User: The target is adenylate kinase from Candidatus Uhrbacteria.

Target sequence: MPKLIIGLVGQAGCGKGTAANFLKENYQAGYIRFSAILGDILESLAVTKTRENFIKISGAVRQEFGEDVLSYAVERVALNTPEDIVIVDGIRRPEDIVALEPLPQFKLVAIQVSPELRFERMKKRGEKAEESQMSWEQFQKEGQAPTEVTIPSVMSRAWKTIENEGTKEAFESTVREMMTELGF

Starting minibinder: SEEELYEMMLRLRQSVDFADYLPEEVLEELKNDIKEFIKKIKKFKDSENYGKFLYQYYEIKMEFEEEVQ

Predicted complex (target, then binder):
Amino acid sequence: MPKLIIGLVGQAGCGKGTAANFLKENYQAGYIRFSAILGDILESLAVTKTRENFIKISGAVRQEFGEDVLSYAVERVALNTPEDIVIVDGIRRPEDIVALEPLPQFKLVAIQVSPELRFERMKKRGEKAEESQMSWEQFQKEGQAPTEVTIPSVMSRAWKTIENEGTKEAFESTVREMMTELGF
Amino acid sequence: SEEELYEMMLRLRQSVDFADYLPEEVLEELKNDIKEFIKKIKKFKDSENYGKFLYQYYEIKMEFEEEVQ
């Protein structure tokens, strides 16, 4: 049974992968994803892991057993993990943490990148599609749309929000400080 | 059509969530579909939803790149 369960949440490009890798390498953390749970179900059924089959099984289990069903599956996997520290990745909706939030060892960590830096990262990745460039005003508008607020709403429930605005090394130092605060 | 573009967007968003569990051949297919998505979005530059589709393209692309690292 782990002493600490860290849930990671953040918008695309925030650095969840960097944080997860740092924790795996320096704290021997276990790693759990919601997508891995779905893959295990498909494997147990001897159903091929295709895009369509992942979509089908995700929809079916949520439709039949509730929008929060996968949170209970992740809780069970996390509590049976042999590592002292386990990372839960793939958190996107409040339903994803329903089973985890009551656990005293669960800590939801939000990773924040300023909207300006996210916009700049988005622009760099769209260089080959320059005719498709988005204005700053449109970026702000679309990021506030009702369909785009689930991750920010989960982030607002975090135990701690950490910033990823500088170098990789600076961000890793921030993660280390957080772990010291948690007693590791 | 715009309806077809929206359906394509939804499938891509869902597919990226599973990217680290897909075979390499299927990952290459997904990567190509993301490239096709931006090409199709360009056909709807006058749509009131153009900004929404473009935002989703960048979100999908950024997440895909994170998932297959």
């Amino acid at each position: 049974m782990p002493k600490l369960i860290i849930g990671l949440v953040g918008q695309a490009g925030c650095g969840k992968g960097t944080a997860a890798n740092f924790l795996k390498e320096n704290y021997q953390a276990g790693y759990i994803r919601f997508s891995a749970i779905l893959g295990d179900i498909l494997e147990s059924l001897a159903v091929t892991k295709t895009r369509e089959n992942f979509i089908k099984i995700s929809g079916a289990v949520r439709q039949e057993f509730g929008e929060d069903v996968l949170s209970y599956a992740v809780e069970r996997v996390a509590l049976n993990t042999p590592e002292d520290i386990v990372i839960v990745d793939g958190i996107r909706r409040p339903e994803d943490i329903v089973a985890l939030e009551p656990l005293p060892q669960f800590k939801l960590v939000a990773i924040q990148v300023s909207p300006e830096l996210r916009f700049e990262r988005m622009k760099k990745r769209g260089e080959k599609a320059e005719e498709s460039q988005m204005s700053w005003e449109q970026f702000q508008k679309e990021g506030q749309a009702p369909t785009e607020v689930t991750i920010p709403s989960v982030m607002s429930r975090a135990w701690k929000t950490i910033e990823n605005e500088g170098t990789k090394e600076a961000f890793e130092s921030t993660v280390r400080e957080m772990m010291t605060e948690l007693g590791f | 059509s715009e309806e077809e573009l929206y359906e394509m967007m939804l499938r891509l968003r869902q597919s990226v969530d599973f990217a680290d569990y897909l075979p390499e051949e299927v990952l290459e297919e997904l990567k190509n579909d993301i490239k096709e998505f931006i090409k199709k979005i360009k056909k709807f530059k006058d749509s009131e939803n153009y900004g929404k589709f473009l935002y989703q393209y960048y979100e999908i692309k950024m997440e895909f790149e994170e998932e297959v690292q």

Reply: Every structure and change in binding here is predicted, not measured.

User: How does the binder mutation G51S alter recognition of the target?

Reply: Predicted recognition is about the same. Serine adds packing against the target's Q138 and E142 and a hydrogen bond to E142, with no clear benefit. The starting design remains the baseline.

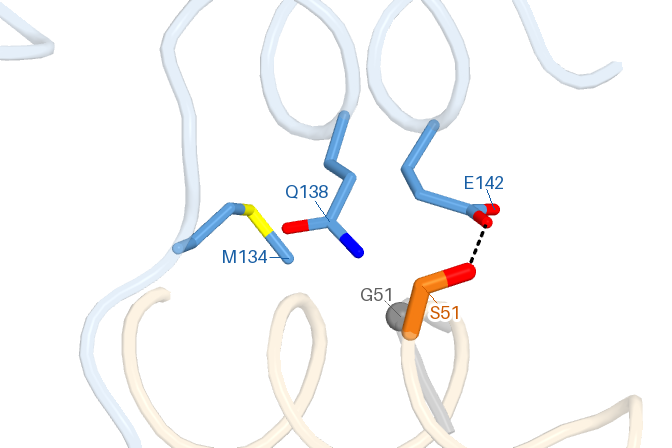
G51S beside the target's M134, Q138 and E142, with the old side chain gray, the new one orange and target residues blue. Each close-up shows one of several predicted models, with close polar atoms joined by dashes; the discussion ignores those that don't recur across predictions.

User: Do D17E and E67D together weaken the interaction?

Reply: No, it is predicted to tighten, and this variant becomes the baseline. In helix 1, the longer E17 lies against the target's R92 and moves its salt bridge from R92 to R93. D67 gives up a salt bridge to the target's R33. Extra reach at 17 may help, but neither mutation is tested alone.

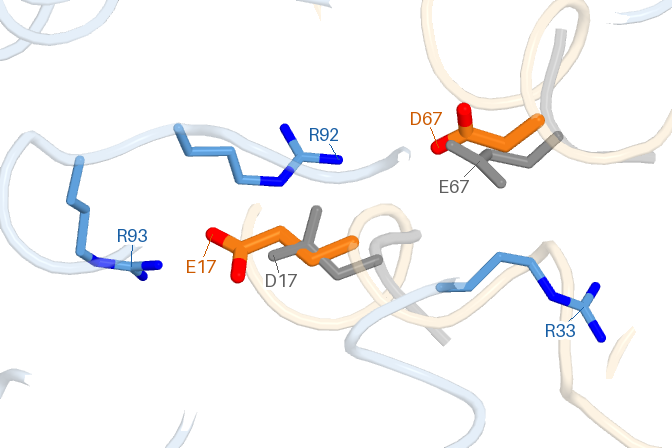
D17E and E67D with the target's R33, R92 and R93.

User: Which binds more strongly, E59P or the baseline?

Reply: The baseline, by a large predicted margin, so it stays. E59 in helix 3 forms a salt bridge with the target's R118, whereas proline only grazes the target's A12. Proline also lacks a backbone amide hydrogen, so it may distort the helix.

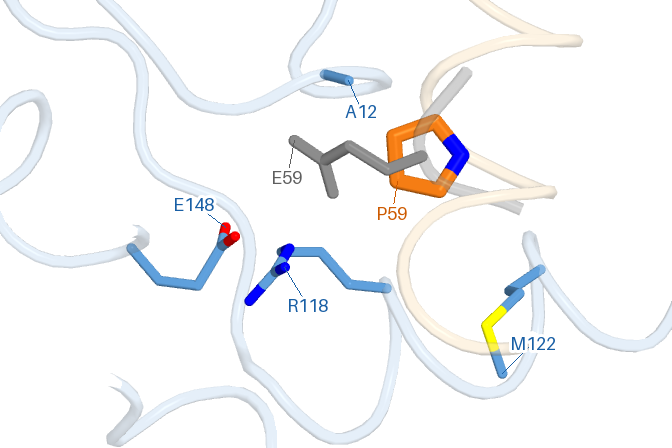
E59P with the target's A12, R118, M122 and E148.

User: What does L54A do to recognition?

Reply: Predicted recognition worsens, and the mutation is dropped. L54 in helix 3 rests on the target's M134, which alanine hardly reaches. The loss of that hydrophobic contact is a likely cause.

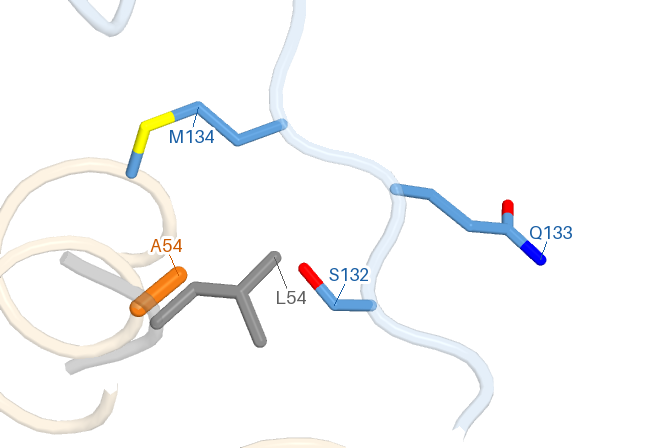
L54A with the target's S132, Q133 and M134.

User: Does E17Y weaken the interaction?

Reply: Yes, it is predicted to, so E17 stays. Tyrosine still lies against the target's R92 but loses the salt bridge to R93. Beside these arginines, negative charge seems more useful than an aromatic surface.

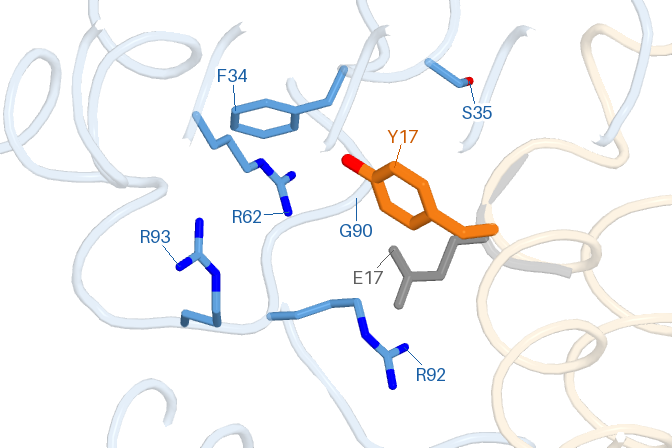
E17Y with nearby target residues including S35, R92 and R93.

User: How does P23L with E59D rank against the baseline?

Reply: The baseline is predicted to bind far more strongly and is kept. The variant has no reliable modelled placement, so its contacts are unknown. In the baseline, the loop residue P23 touches the target's K49, and E59 pairs with its R118. A looser loop or a shorter acid could be responsible.

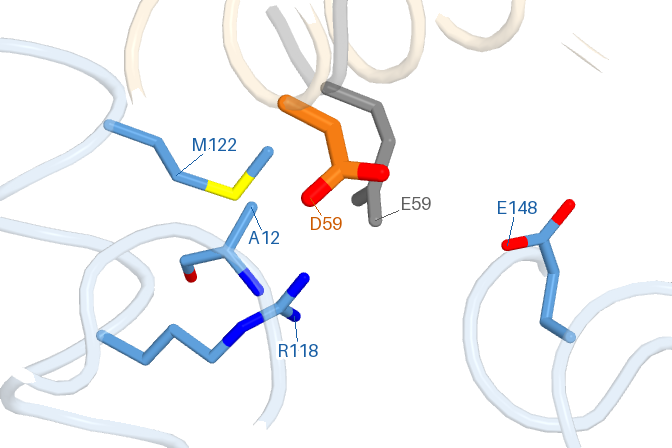
E59D, overlaid on the earlier design's pose, with the target's A12, R118, M122 and E148.

User: How does E29Q alter recognition?

Reply: It worsens sharply in the prediction, so E29 stays. This helix 2 glutamate forms a salt bridge with the target's R51, while glutamine, similar in size but neutral, makes no stable contact. The binder's L30 also loses touch with R51. In this baseline, the charge appears important.

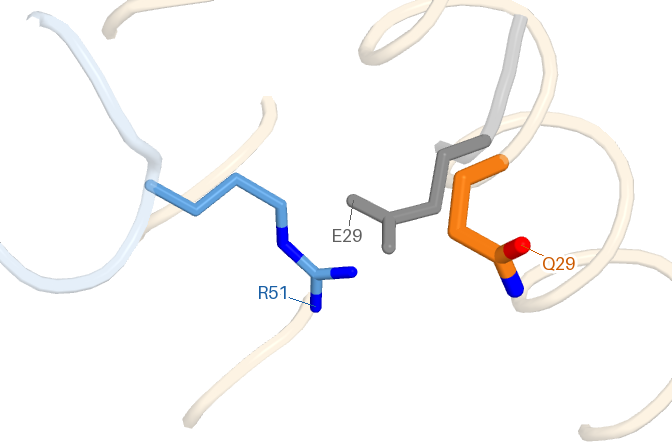
E29Q with the target's R51.

User: Does F18A weaken the interaction?

Reply: Yes, predicted binding falls greatly, and the variant is dropped. F18 in helix 1 nestles among the target's S35, L38, F54, I55 and S58. Alanine reaches only F54, probably leaving a largely hydrophobic pocket unfilled.

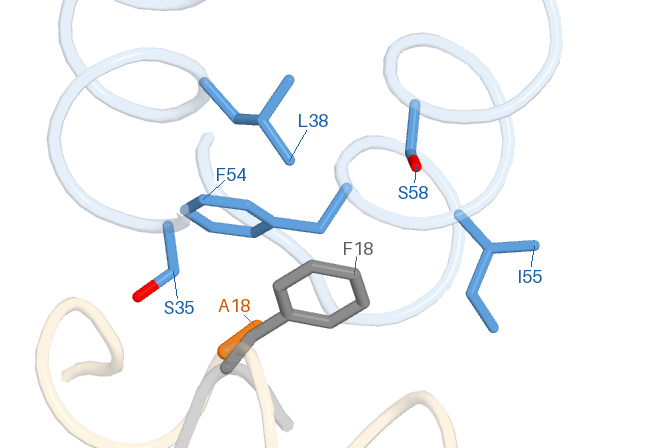
F18A with the target's S35, L38, F54, I55 and S58.

User: Which ranks higher, Y21E or the baseline?

Reply: The variant is predicted to be stronger and becomes the baseline. Y21 in helix 1 spreads over a broad patch and hydrogen bonds to the target's D40. Glutamate covers less, but keeps contact with the target's S35, A36 and F54 and adds a salt bridge to its R33. That charge pairing plausibly outweighs the lost surface.

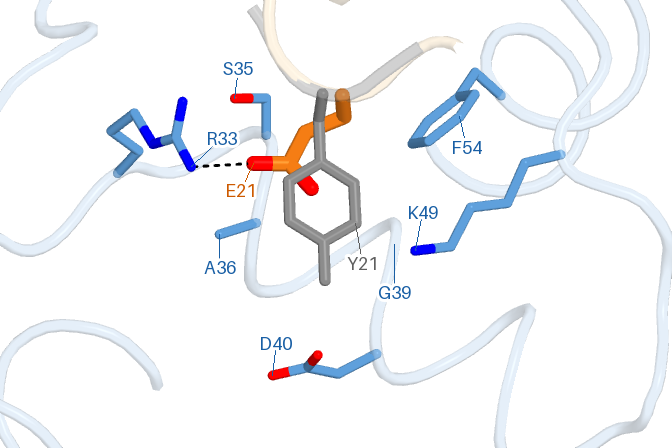
Y21E with target residues including R33, S35, A36, D40 and F54.

User: What happens to recognition with F18K?

Reply: Predicted recognition is much worse, so F18 stays. Lysine touches the target's F54 but loses L38 and I55. Its long, charged side chain seems no better suited to this hydrophobic site than alanine.

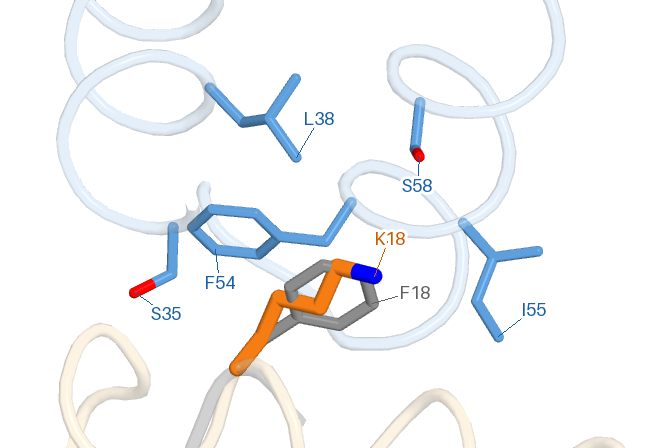
F18K with the target's S35, L38, F54, I55 and S58.

User: Does D33Q weaken the interaction?

Reply: Yes, in the prediction it does, and D33 is retained. This helix 2 aspartate also forms a salt bridge with the target's R51, which glutamine only brushes. Again, negative charge around that arginine seems to matter.

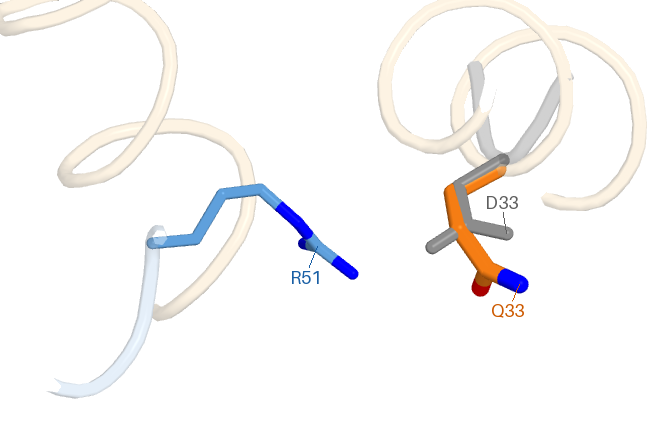
D33Q with the target's R51.

User: How does R11F compare with the baseline?

Reply: The variant is expected to bind more strongly and is the new baseline. R11 in helix 1 pairs with the target's E52, while phenylalanine lies across the target's R51, E52 and I55. The ring may win by covering nonpolar surface and removing a positive charge near R51.

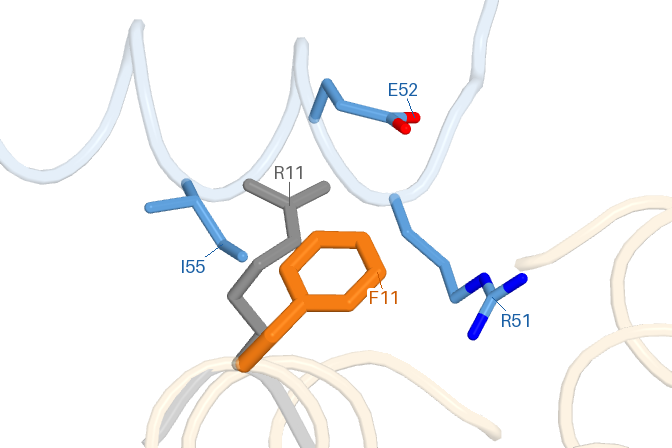
R11F with the target's R51, E52 and I55.

User: How does E63D affect recognition?

Reply: Predicted recognition worsens, so E63 stays. Both acids form a salt bridge from helix 3 to the target's R92, so that contact does not explain the result. The binder's Y55 loses contact with the target's E148, hinting that the shorter side chain shifts the helix.

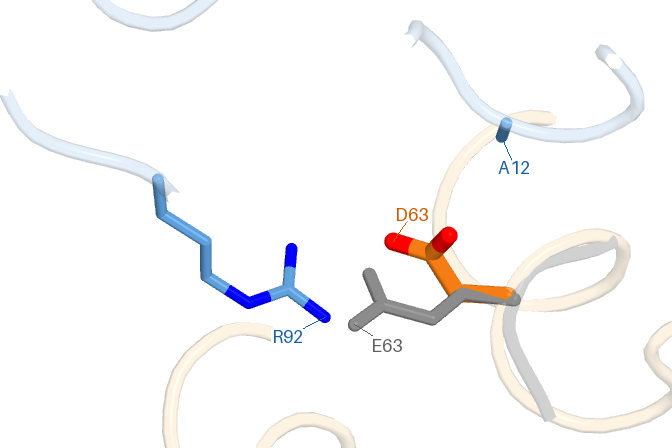
E63D with the target's A12 and R92.

User: Does Q14E weaken the interaction?

Reply: No, predicted binding is essentially unaffected, and the baseline keeps Q14. Both side chains rest on the target's I55 from helix 1, suggesting that their shared shape matters more than charge.

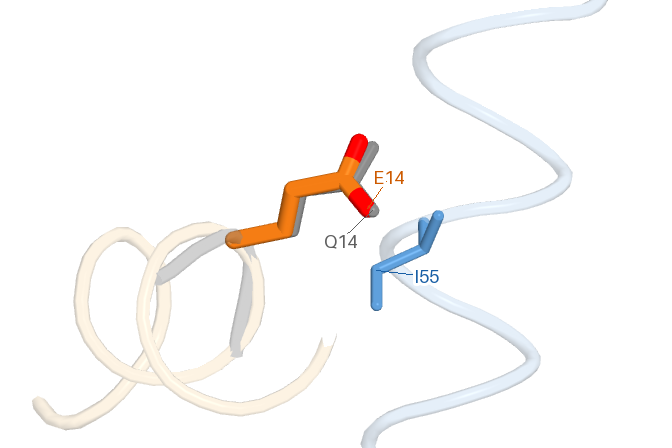
Q14E with the target's I55.

User: Which is stronger, the baseline or a variant with V26E, L30Q and E66P?

Reply: The variant is predicted to be stronger, and all three mutations carry forward. In helix 2, V26 makes little contact, whereas E26 touches the target's T50, forms a salt bridge with its R51 and hydrogen bonds to the R51 backbone. Q30 lies against R51 as leucine does. In the binder's tail, P66 gives up hydrogen bonds to the backbone of the target's G13 and K16. E26 is a plausible source of the gain, but its effect is not isolated.

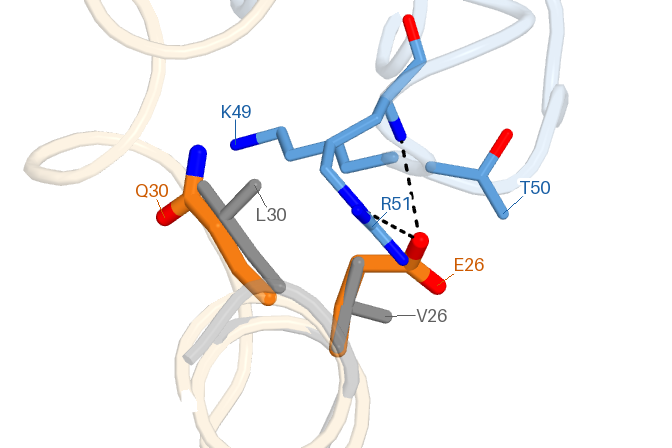
V26E and L30Q with the target's K49, T50 and R51.

User: How do G51S, K52M and P66D together alter recognition?

Reply: Predicted recognition is about unchanged, so the baseline stands. S51 again hydrogen bonds to the target's E142, and M52 keeps the backbone hydrogen bond that K52 makes to it. D66 adds a hydrogen bond to the target's G13 backbone and a salt bridge to its R125. Lost hydrogen bonds from the binder's E21 and Q69 may offset these additions.

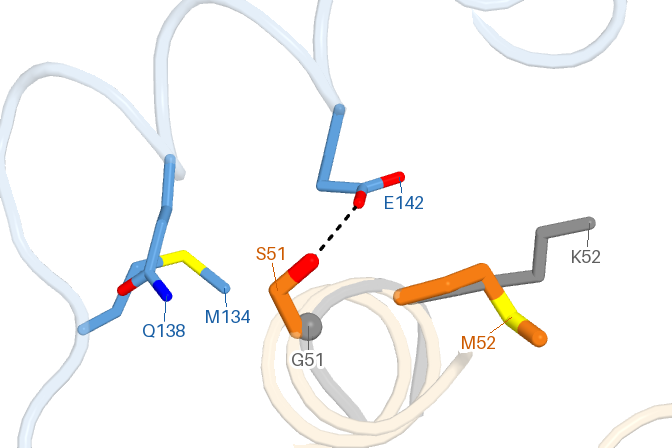
G51S and K52M with the target's M134, Q138 and E142.

User: Do E29L and K61R weaken the interaction?

Reply: No, predicted binding is essentially unaffected, and neither is adopted. L29 loses the salt bridge to the target's R51. In helix 3, K61 only skims the target's R125, while R61 hydrogen bonds to its backbone and pairs with the target's E131. Unlike with E29Q, losing the charge shows no net cost, perhaps because R61 compensates or because the binder's E26 now also holds R51.

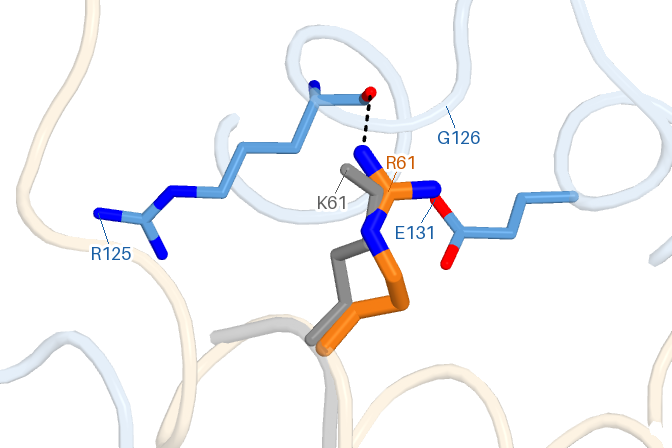
K61R with the target's R125, G126 and E131.

User: How does E21Y with Y57V rank against the baseline?

Reply: The baseline is far stronger in the prediction and is kept. Y21 keeps packing contacts but loses the salt bridge to the target's R33 and hydrogen bonds to its S35 and A36. In helix 3, V57 loses the tyrosine's hydrogen bond and most of its contact with the target's E131. The Y21E result suggests that reversing it contributes, though Y57V may too.

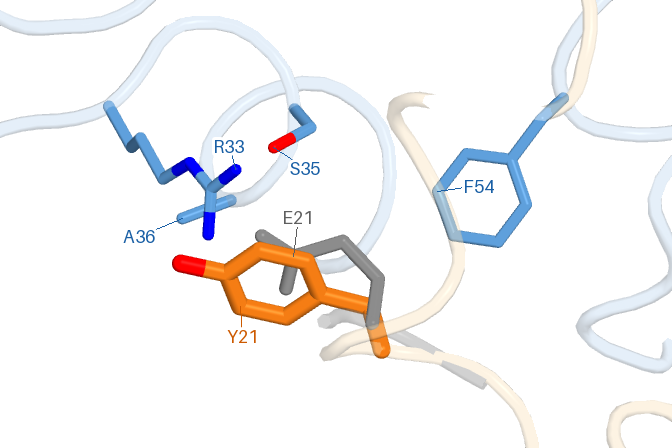
E21Y with the target's R33, S35, A36 and F54.

User: Which design is best overall?

Reply: The one carrying R11F, D17E, Y21E, V26E, L30Q, E66P and E67D. It is predicted to bind far better than the starting design, with a confidently modelled interface.

Final sequence: SEEELYEMMLFLRQSVEFADELPEEELEEQKNDIKEFIKKIKKFKDSENYGKFLYQYYEIKMEFEPDVQ

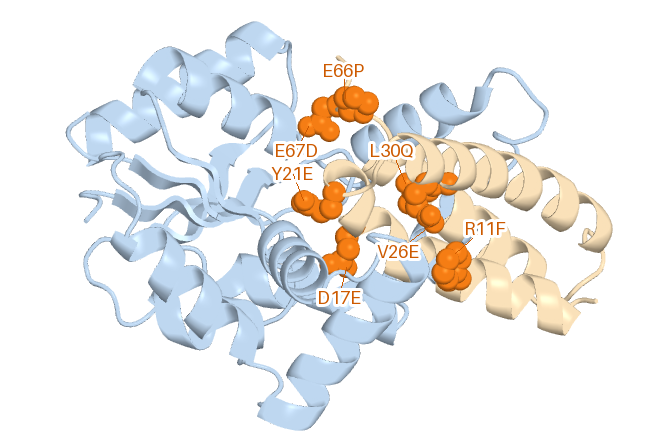
The final complex, with the target pale blue, the binder pale orange and side chains that differ from the start as orange spheres.

User: What does this target want from a binder?

Reply: The predictions favor hydrophobic anchors surrounded by acids that reach the target's arginines. The binder's F18 sits against the target's L38, F54 and I55, and F11 covers the neighboring R51 and I55. Leucine is preferred to alanine at binder position 54, near the target's M134. The binder's Y55, Y58 and M62 also pack against the target, though no variant tests them.

For charge, they favor the binder's E26, E29 and D33 around the target's R51, E21 at its R33, E17 and E63 near its R92, and E59 at its R118. Length seems to count too, since aspartate at 63 fares worse despite keeping its salt bridge.

They disfavor a small or charged residue at binder position 18, proline at 59, tyrosine in place of glutamate at 17 or 21, and neutralizing an acid around the target's R51 without compensation. Extra polar contacts from binder positions 51 and 66 bring no clear predicted gain in the variants tried.